The target is a HEPN domain-containing protein from Caulobacteraceae.

Target sequence: MTKIRYLGVTDPKAAFETLRPYHRALIALQTKCRPFGTDYLILAAAQKALETAAYHFTRDTAFYSGKPHG

Starting minibinder sequence: MSPKERRAVIKKFKKEYRKLKKLADENRHNKSLPAGIARTILIMVAPLIRALEIRADSGENPEIWEALRAVAASGLRDARRWMGLN

Predicted complex (target, then binder):
Amino acid sequence: MTKIRYLGVTDPKAAFETLRPYHRALIALQTKCRPFGTDYLILAAAQKALETAAYHFTRDTAFYSGKPHG
Amino acid sequence: MSPKERRAVIKKFKKEYRKLKKLADENRHNKSLPAGIARTILIMVAPLIRALEIRADSGENPEIWEALRAVAASGLRDARRWMGLN
């Protein structure tokens, strides 16, 4: 068994807020891609994966689509 | 960056991704928030590495390739950090 020491954190919204720069970068890259091209679709899939996980853990269906929670 | 250099980067990223994914899968029973975040980052990174691989031999859109590389590199580093590795 390989040993892993996951970091300690208990606040889902705070944790997923640290991933907001990834969400912003994925959207920004999509604006530079040919609409519906391969790169666009790959980035959209990555964006969706992030959004789905954020919803799962924070229970906020629009966690990244609104303004940063403060 | 030359195609040879791109392929070397991709090989390094794939090796790191497979290592981290294997470790996460061996610990899949861990449903904690940090484990979920690490898995989320790895799920996000996989398609980015695929996009880099598709474009490895092309000189087209070097700015997009570099941006994809930077996001993927950061993701692998962050996933490693969340998993408590160096």

All structures and binding outcomes here are computed predictions, not measurements.

Round 1 mutates binder Gly84 to Glu. All told, the variant is predicted to bind the target more strongly than the starting design, and it becomes the running best. Gly84, in the binder's C-terminal loop, makes a backbone-to-backbone hydrogen bond with target Arg5, whereas the glutamate only brushes target Lys3 and Arg5. Binder Asn27 and Met83 also lose their packing against target Ile4, and binder Leu68 leaves target Leu43. These contact changes do not explain the gain.

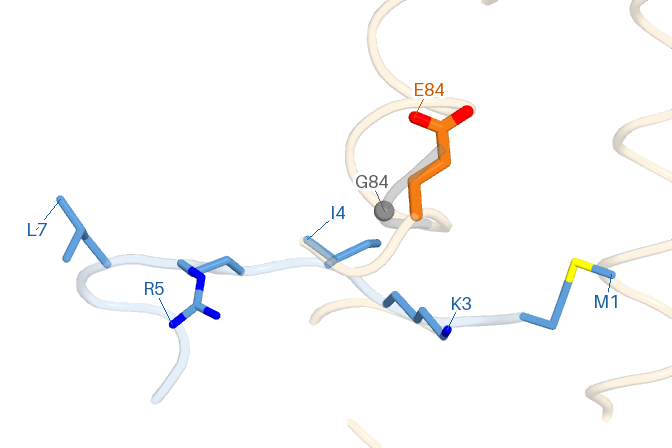
Gly84 to Glu, with the old residue in gray, the new one in orange, and target Met1, Lys3, Ile4, Arg5 and Leu7 in blue. In every panel, a dashed line is a polar contact in that particular model; a bond that most other predictions lack is treated as absent in the text.

Round 2 combines Leu68 to Arg with Leu85 to Lys. Following these mutations, the target is expected to be bound far worse than by the running best, and both are dropped. Leu68, in the binder's third helix, rests against target Leu29, while Leu85, in its terminal loop, lies against target Thr2, Lys3 and Ile4. The variant cannot be placed reliably on the target, so there are no new contacts to read. Putting positive charges where leucines pack is a plausible cause, but either mutation or both could be responsible.

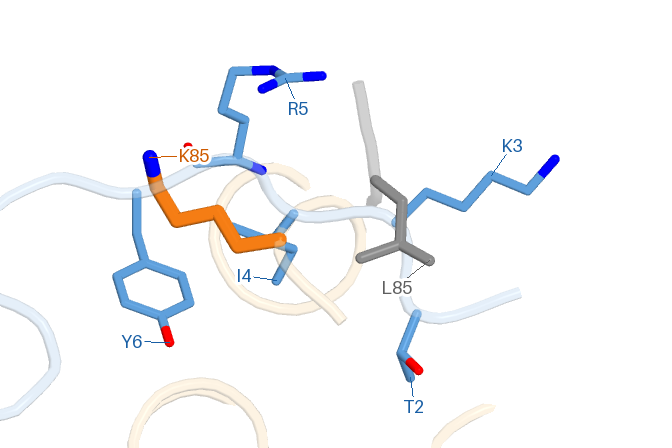
Leu85 to Lys, with the variant overlaid on the earlier design's pose beside target Thr2, Lys3, Ile4, Arg5 and Tyr6.

Round 3 changes Ile37 to Ser. Predicted affinity is severely compromised, so the isoleucine stays. From the binder's second helix, Ile37 packs against target Ala15 and Phe16, and with serine there the complex has no trustworthy modelled arrangement. Serine is short and polar, and probably leaves this hydrophobic patch poorly covered.

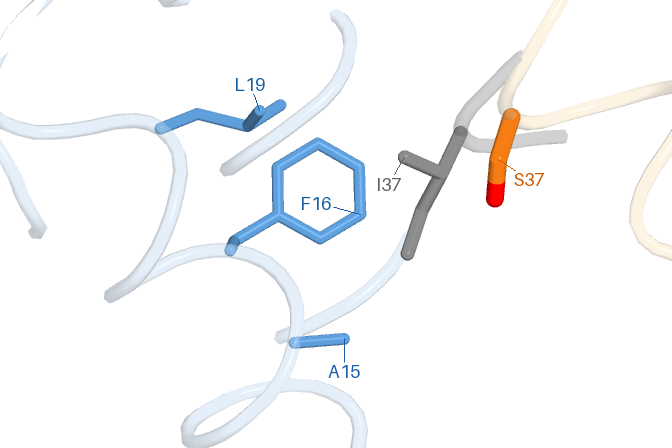
Ile37 to Ser, superimposed on the earlier design's pose, with target Ala15, Phe16 and Leu19.

Round 4 tests Ile54 to Arg. Incorporating it is predicted to boost affinity, and Arg54 joins Glu84 in the running best. The isoleucine, farther along the binder's second helix, only grazes target Thr38, Asp39 and Ile42. Arginine packs against Thr38 and forms a salt bridge with Asp39. The gain likely comes from exchanging an underused hydrophobic group for a long, positively charged side chain that reaches the target's carboxylate.

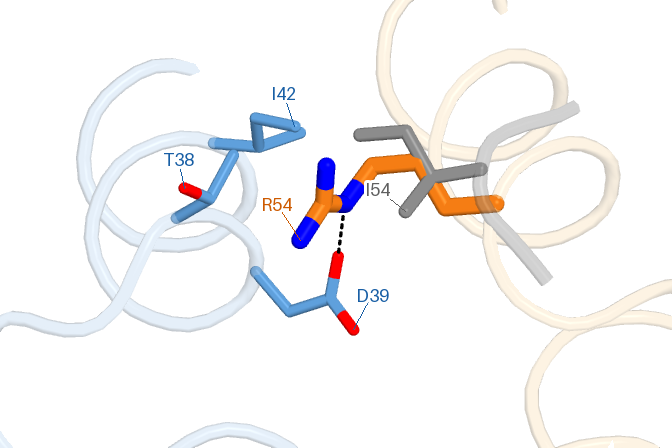
Ile54 to Arg, shown with target Thr38, Asp39 and Ile42.

Round 5 takes Asp78 to Met. Here the mutation sharply lowers predicted binding, and it is not kept. Asp78, in the binder's third helix, both hydrogen-bonds to target Tyr22 and packs against it. The methionine variant yields no dependable binding geometry. Methionine could supply packing but is a poor substitute for a carboxylate as a hydrogen-bond acceptor, which suggests that the polar interaction matters.

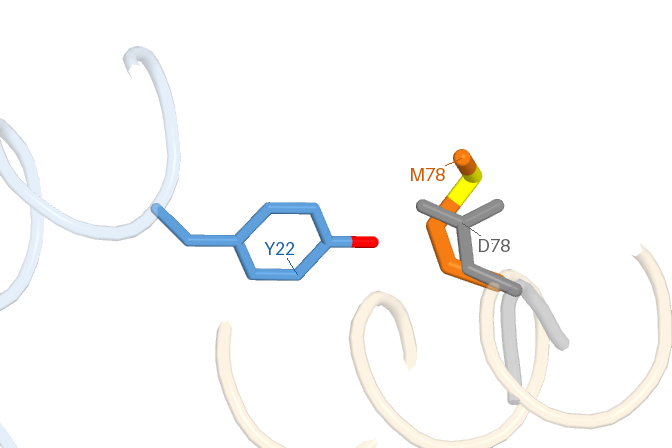
Asp78 to Met, shown with target Tyr22.

Round 6 turns to Gly36 to Phe. It hurts modelled binding to the target, and the glycine is retained. Gly36, in the binder's second helix, makes only marginal contact with target Phe57, while the new ring packs against target Phe16 and Phe57. Added aromatic contact would ordinarily look favorable, so the contacts alone do not account for the loss. One possibility is that the ring is too bulky for the helix to sit comfortably.

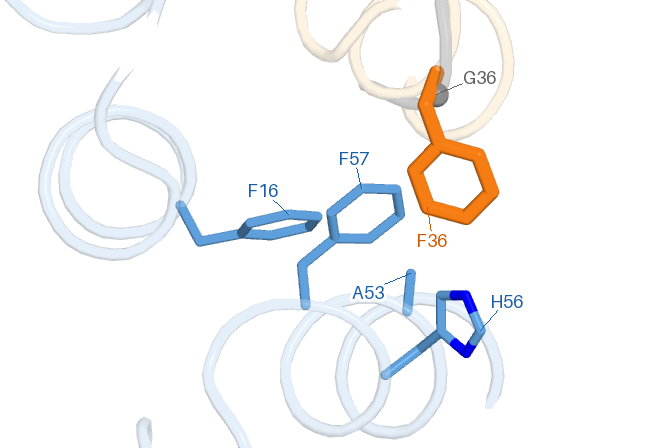
Gly36 to Phe, shown with target Phe16, Ala53, His56 and Phe57.

Round 7 mutates Ser74 to Asp. All told, the variant is predicted to bind the target about as well as the running best, which stays as it is. Ser74, in the binder's third helix, packs against target Tyr22 and hydrogen-bonds to it through both backbone and side chain. Aspartate keeps the packing and the backbone bond but loses the side-chain bond, which therefore seems to contribute little.

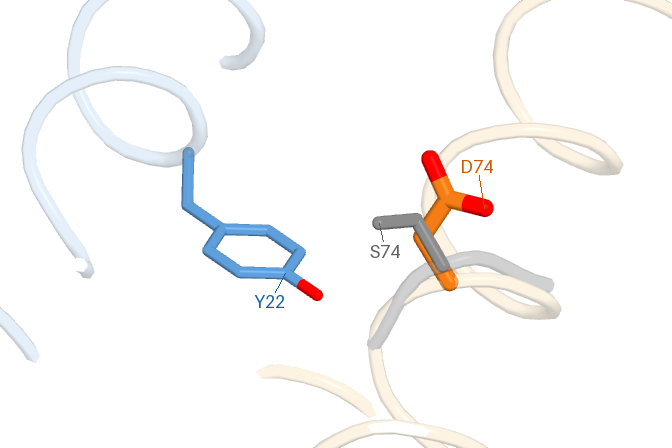
Ser74 to Asp, beside target Tyr22.

Round 8 pairs Pro34 to Ala with Glu84 to Gly. Following these mutations, the target is expected to be bound better than by the running best. Both are carried forward alongside Arg54, returning position 84 to its starting residue. Pro34, near the beginning of the binder's second helix, packs against target Tyr6, and alanine contacts both Tyr6 and Leu7. Glu84 has no persistent target contact at this stage, and the restored glycine just skims target Arg5 and Leu7.

Elsewhere, binder Leu23 gains packing against target Thr2, and binder Asn27 hydrogen-bonds to the Thr2 backbone and packs against target Ile4. The binder appears to settle more closely along the target's N-terminal loop. Since glutamate is preferred to glycine in round 1, it is tempting to credit the alanine, but the background has changed and this round does not separate the mutations.

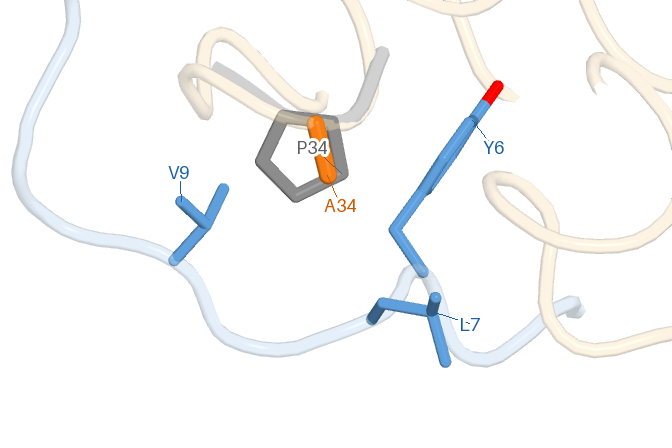
Pro34 to Ala, shown with target Tyr6, Leu7 and Val9.

Round 9 changes Ile41 to Leu. Predicted affinity is essentially unaltered, and Ile41 remains. In the binder's second helix, the isoleucine packs against target Leu19. Leucine preserves that contact and also reaches target Tyr22. The two side chains match in size and hydrophobic character, and either shape apparently covers Leu19 well enough, with no evident benefit from the extra contact.

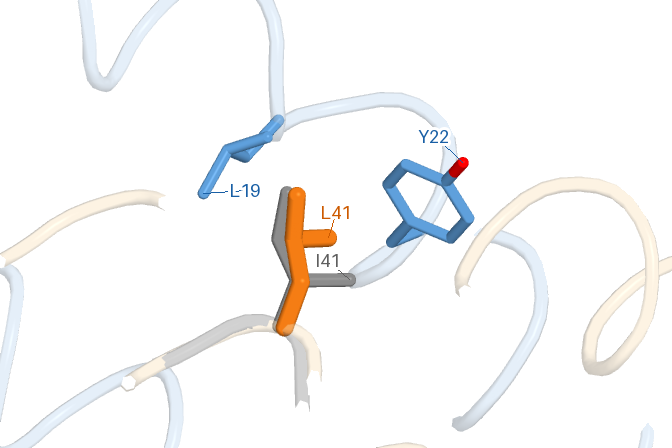
Ile41 to Leu, beside target Leu19 and Tyr22.

Round 10 tests Pro47 to Ala. Incorporating it is predicted to boost affinity, so the running best now carries Ala34, Ala47 and Arg54. Pro47, in the middle of the binder's second helix, packs against target Ala46, whereas alanine only lightly touches target Ile42 and Ala46. Binder Leu33 gains contact with target Phe16 and binder Leu68 with target Leu43, while binder Ala67 loses target Leu29. Proline lacks the amide hydrogen needed for regular helical hydrogen bonding, so removing it may relax the helix and improve packing elsewhere.

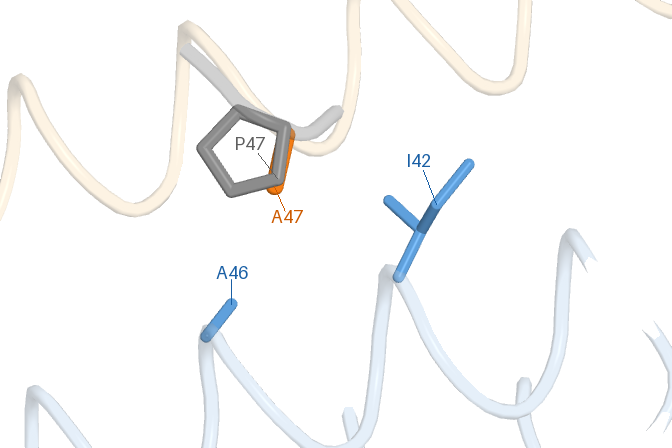
Pro47 to Ala, shown with target Ile42 and Ala46.

Round 11 takes Met44 to Leu. Here predicted binding holds steady, and the running best keeps its methionine. Met44, in the binder's second helix, lies against target Tyr22 and Leu26. Leucine retains both and adds target Ala46 and Leu50. Binder Val71 picks up target Ala25, but binder Glu26 loses its hydrogen bond to the backbone of target Thr2. The changes may offset one another, or the site may simply need a hydrophobic group of about this size.

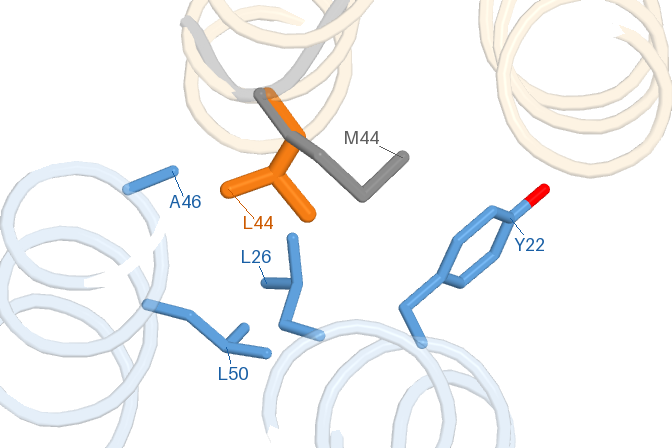
Met44 to Leu, among target Tyr22, Leu26, Ala46 and Leu50.

Round 12 brings in Ala8 to Lys together with Met44 to Ile. The pair makes no appreciable difference to modelled binding, and neither mutation is adopted. Position 8, in the binder's first helix, has no lasting target contact as either residue. Ile44 keeps the methionine's contacts with target Tyr22 and Leu26 and adds Leu50. Binder Leu33 gains target Asp11 and binder Val71 gains target Ala25, while the side chain of binder Ser74 loses its hydrogen bond to Tyr22. Although the mutations are not separated, the result agrees with round 11 in suggesting that position 44 accepts several hydrophobic shapes.

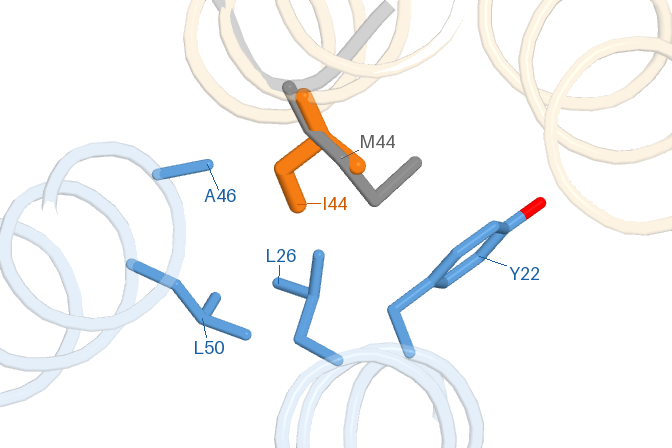
Met44 to Ile, among target Tyr22, Leu26, Ala46 and Leu50.

Round 13 mutates Ala24 to Ser. All told, the variant is predicted to bind much like the running best, and it is set aside. At this position in the binder's first helix, both residues make only glancing contact with target Tyr6. The hydrogen bond from binder Glu26 to the backbone of target Thr2 disappears without an evident cost. Position 24 seems peripheral enough to take either small side chain.

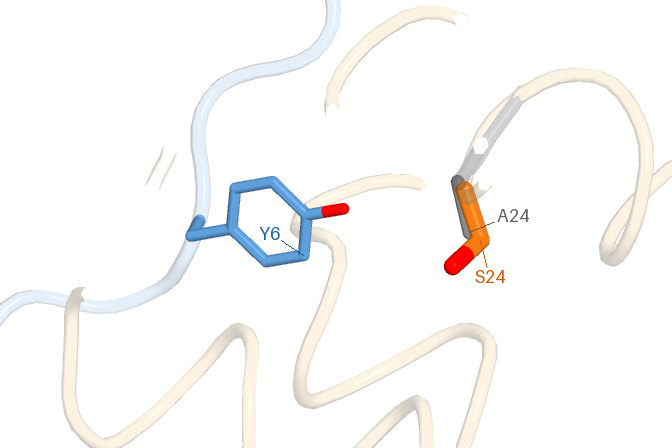
Ala24 to Ser, shown with target Tyr6.

Round 14 changes Ser74 to Ala. Following this mutation, the target is expected to be bound about as well as by the running best, so Ser74 stays. Alanine has no hydroxyl with which to bond to target Tyr22, but the packing and backbone hydrogen bond persist. With aspartate behaving similarly in round 7, the serine's side-chain bond looks dispensable.

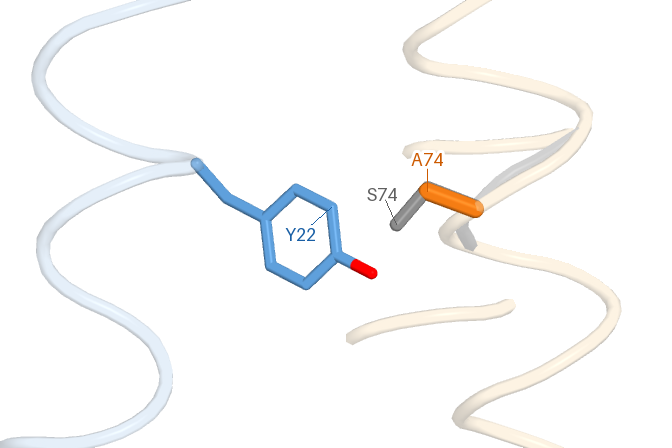
Ser74 to Ala, beside target Tyr22.

Round 15 tests Ala47 to Met. Computed affinity is effectively unaltered, and Ala47 is retained. Where alanine brushes target Ile42 and Ala46, methionine packs against target Ala45 and Ala46, and binder Met44 gains contact with target Leu50. That a small and a long side chain fare alike supports the idea that the gain in round 10 comes from removing proline, since both of these residues suit a helix.

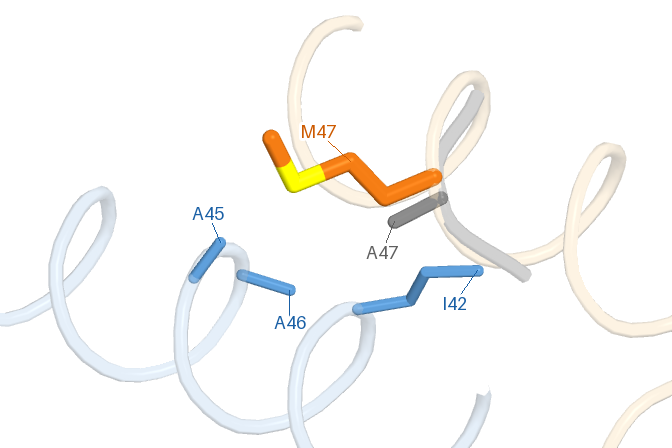
Ala47 to Met, shown with target Ile42, Ala45 and Ala46.

Round 16 takes Gly75 to Ile. Incorporating it is predicted to reduce affinity, and it is dropped. Gly75, in the binder's third helix, makes a backbone hydrogen bond to target Tyr22, which isoleucine replaces with packing. Binder Val71 shifts from target Tyr22 to Ala25, and binder Glu26 and Asn27 lose their bonds to the backbone of target Thr2. New packing of binder Ala38 against target Tyr6 and binder Met44 against target Leu50 evidently does not compensate. The branched side chain probably takes up room that the tyrosine needs to approach the helix backbone.

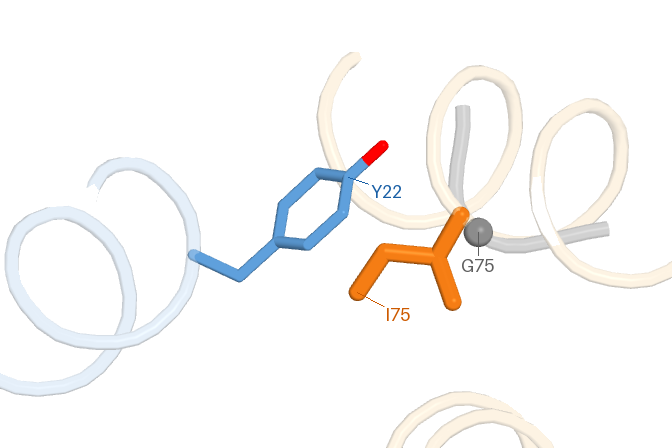
Gly75 to Ile, beside target Tyr22.

The best design overall is the one from round 10, which is predicted to bind far better than the start and has a confidently modelled interface. It differs from the start by Pro34 to Ala, Pro47 to Ala and Ile54 to Arg.

Final sequence: MSPKERRAVIKKFKKEYRKLKKLADENRHNKSLAAGIARTILIMVAALIRALERRADSGENPEIWEALRAVAASGLRDARRWMGLN

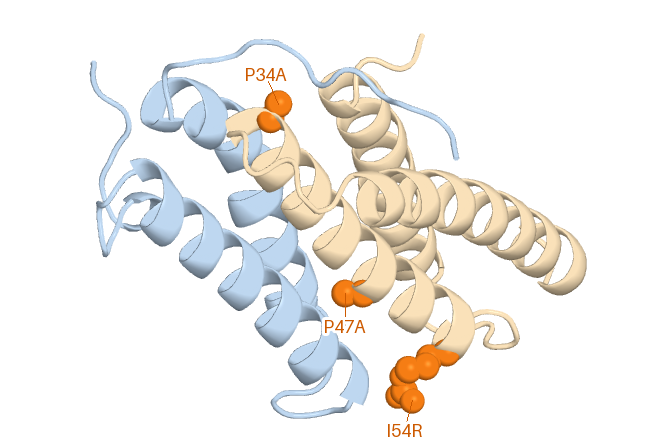
The whole final complex, with the target in pale blue, the binder in pale orange and the side chains that differ from the start as orange spheres.

Against this target, the predictions favor a binder whose second helix presents a largely hydrophobic face. Binder Leu33 and Ile37 cover the patch around target Ala15 and Phe16, and binder positions 41 and 44 extend the packing over target Leu19, Tyr22 and Leu26. Position 37 appears to need a substantial nonpolar side chain, while 41 accepts Ile or Leu and 44 accepts Met, Leu or probably Ile. Position 47 favors a helix-forming residue such as Ala or Met. Farther along, positive charge is favored, with binder Arg54 joining Arg55 in pairing with target Asp39.

On the binder's third helix, the predictions favor accommodating target Tyr22 with a hydrogen-bonding aspartate at 78 and a glycine at 75, while 74 can be Ser, Asp or Ala. The target's N-terminal loop is held by binder residues including Leu23, Asn27, Ala34, Trp82 and Met83, although the support for Ala34 comes from a paired mutation. The predictions argue against proline at binder position 47, bulk in place of Gly36 or Gly75, a small polar residue at 37, a nonpolar replacement for Asp78, and positive charges at 68 and 85 together. They also give little reason to add contacts for their own sake, as several variants with extra packing fare no better, and some fare worse.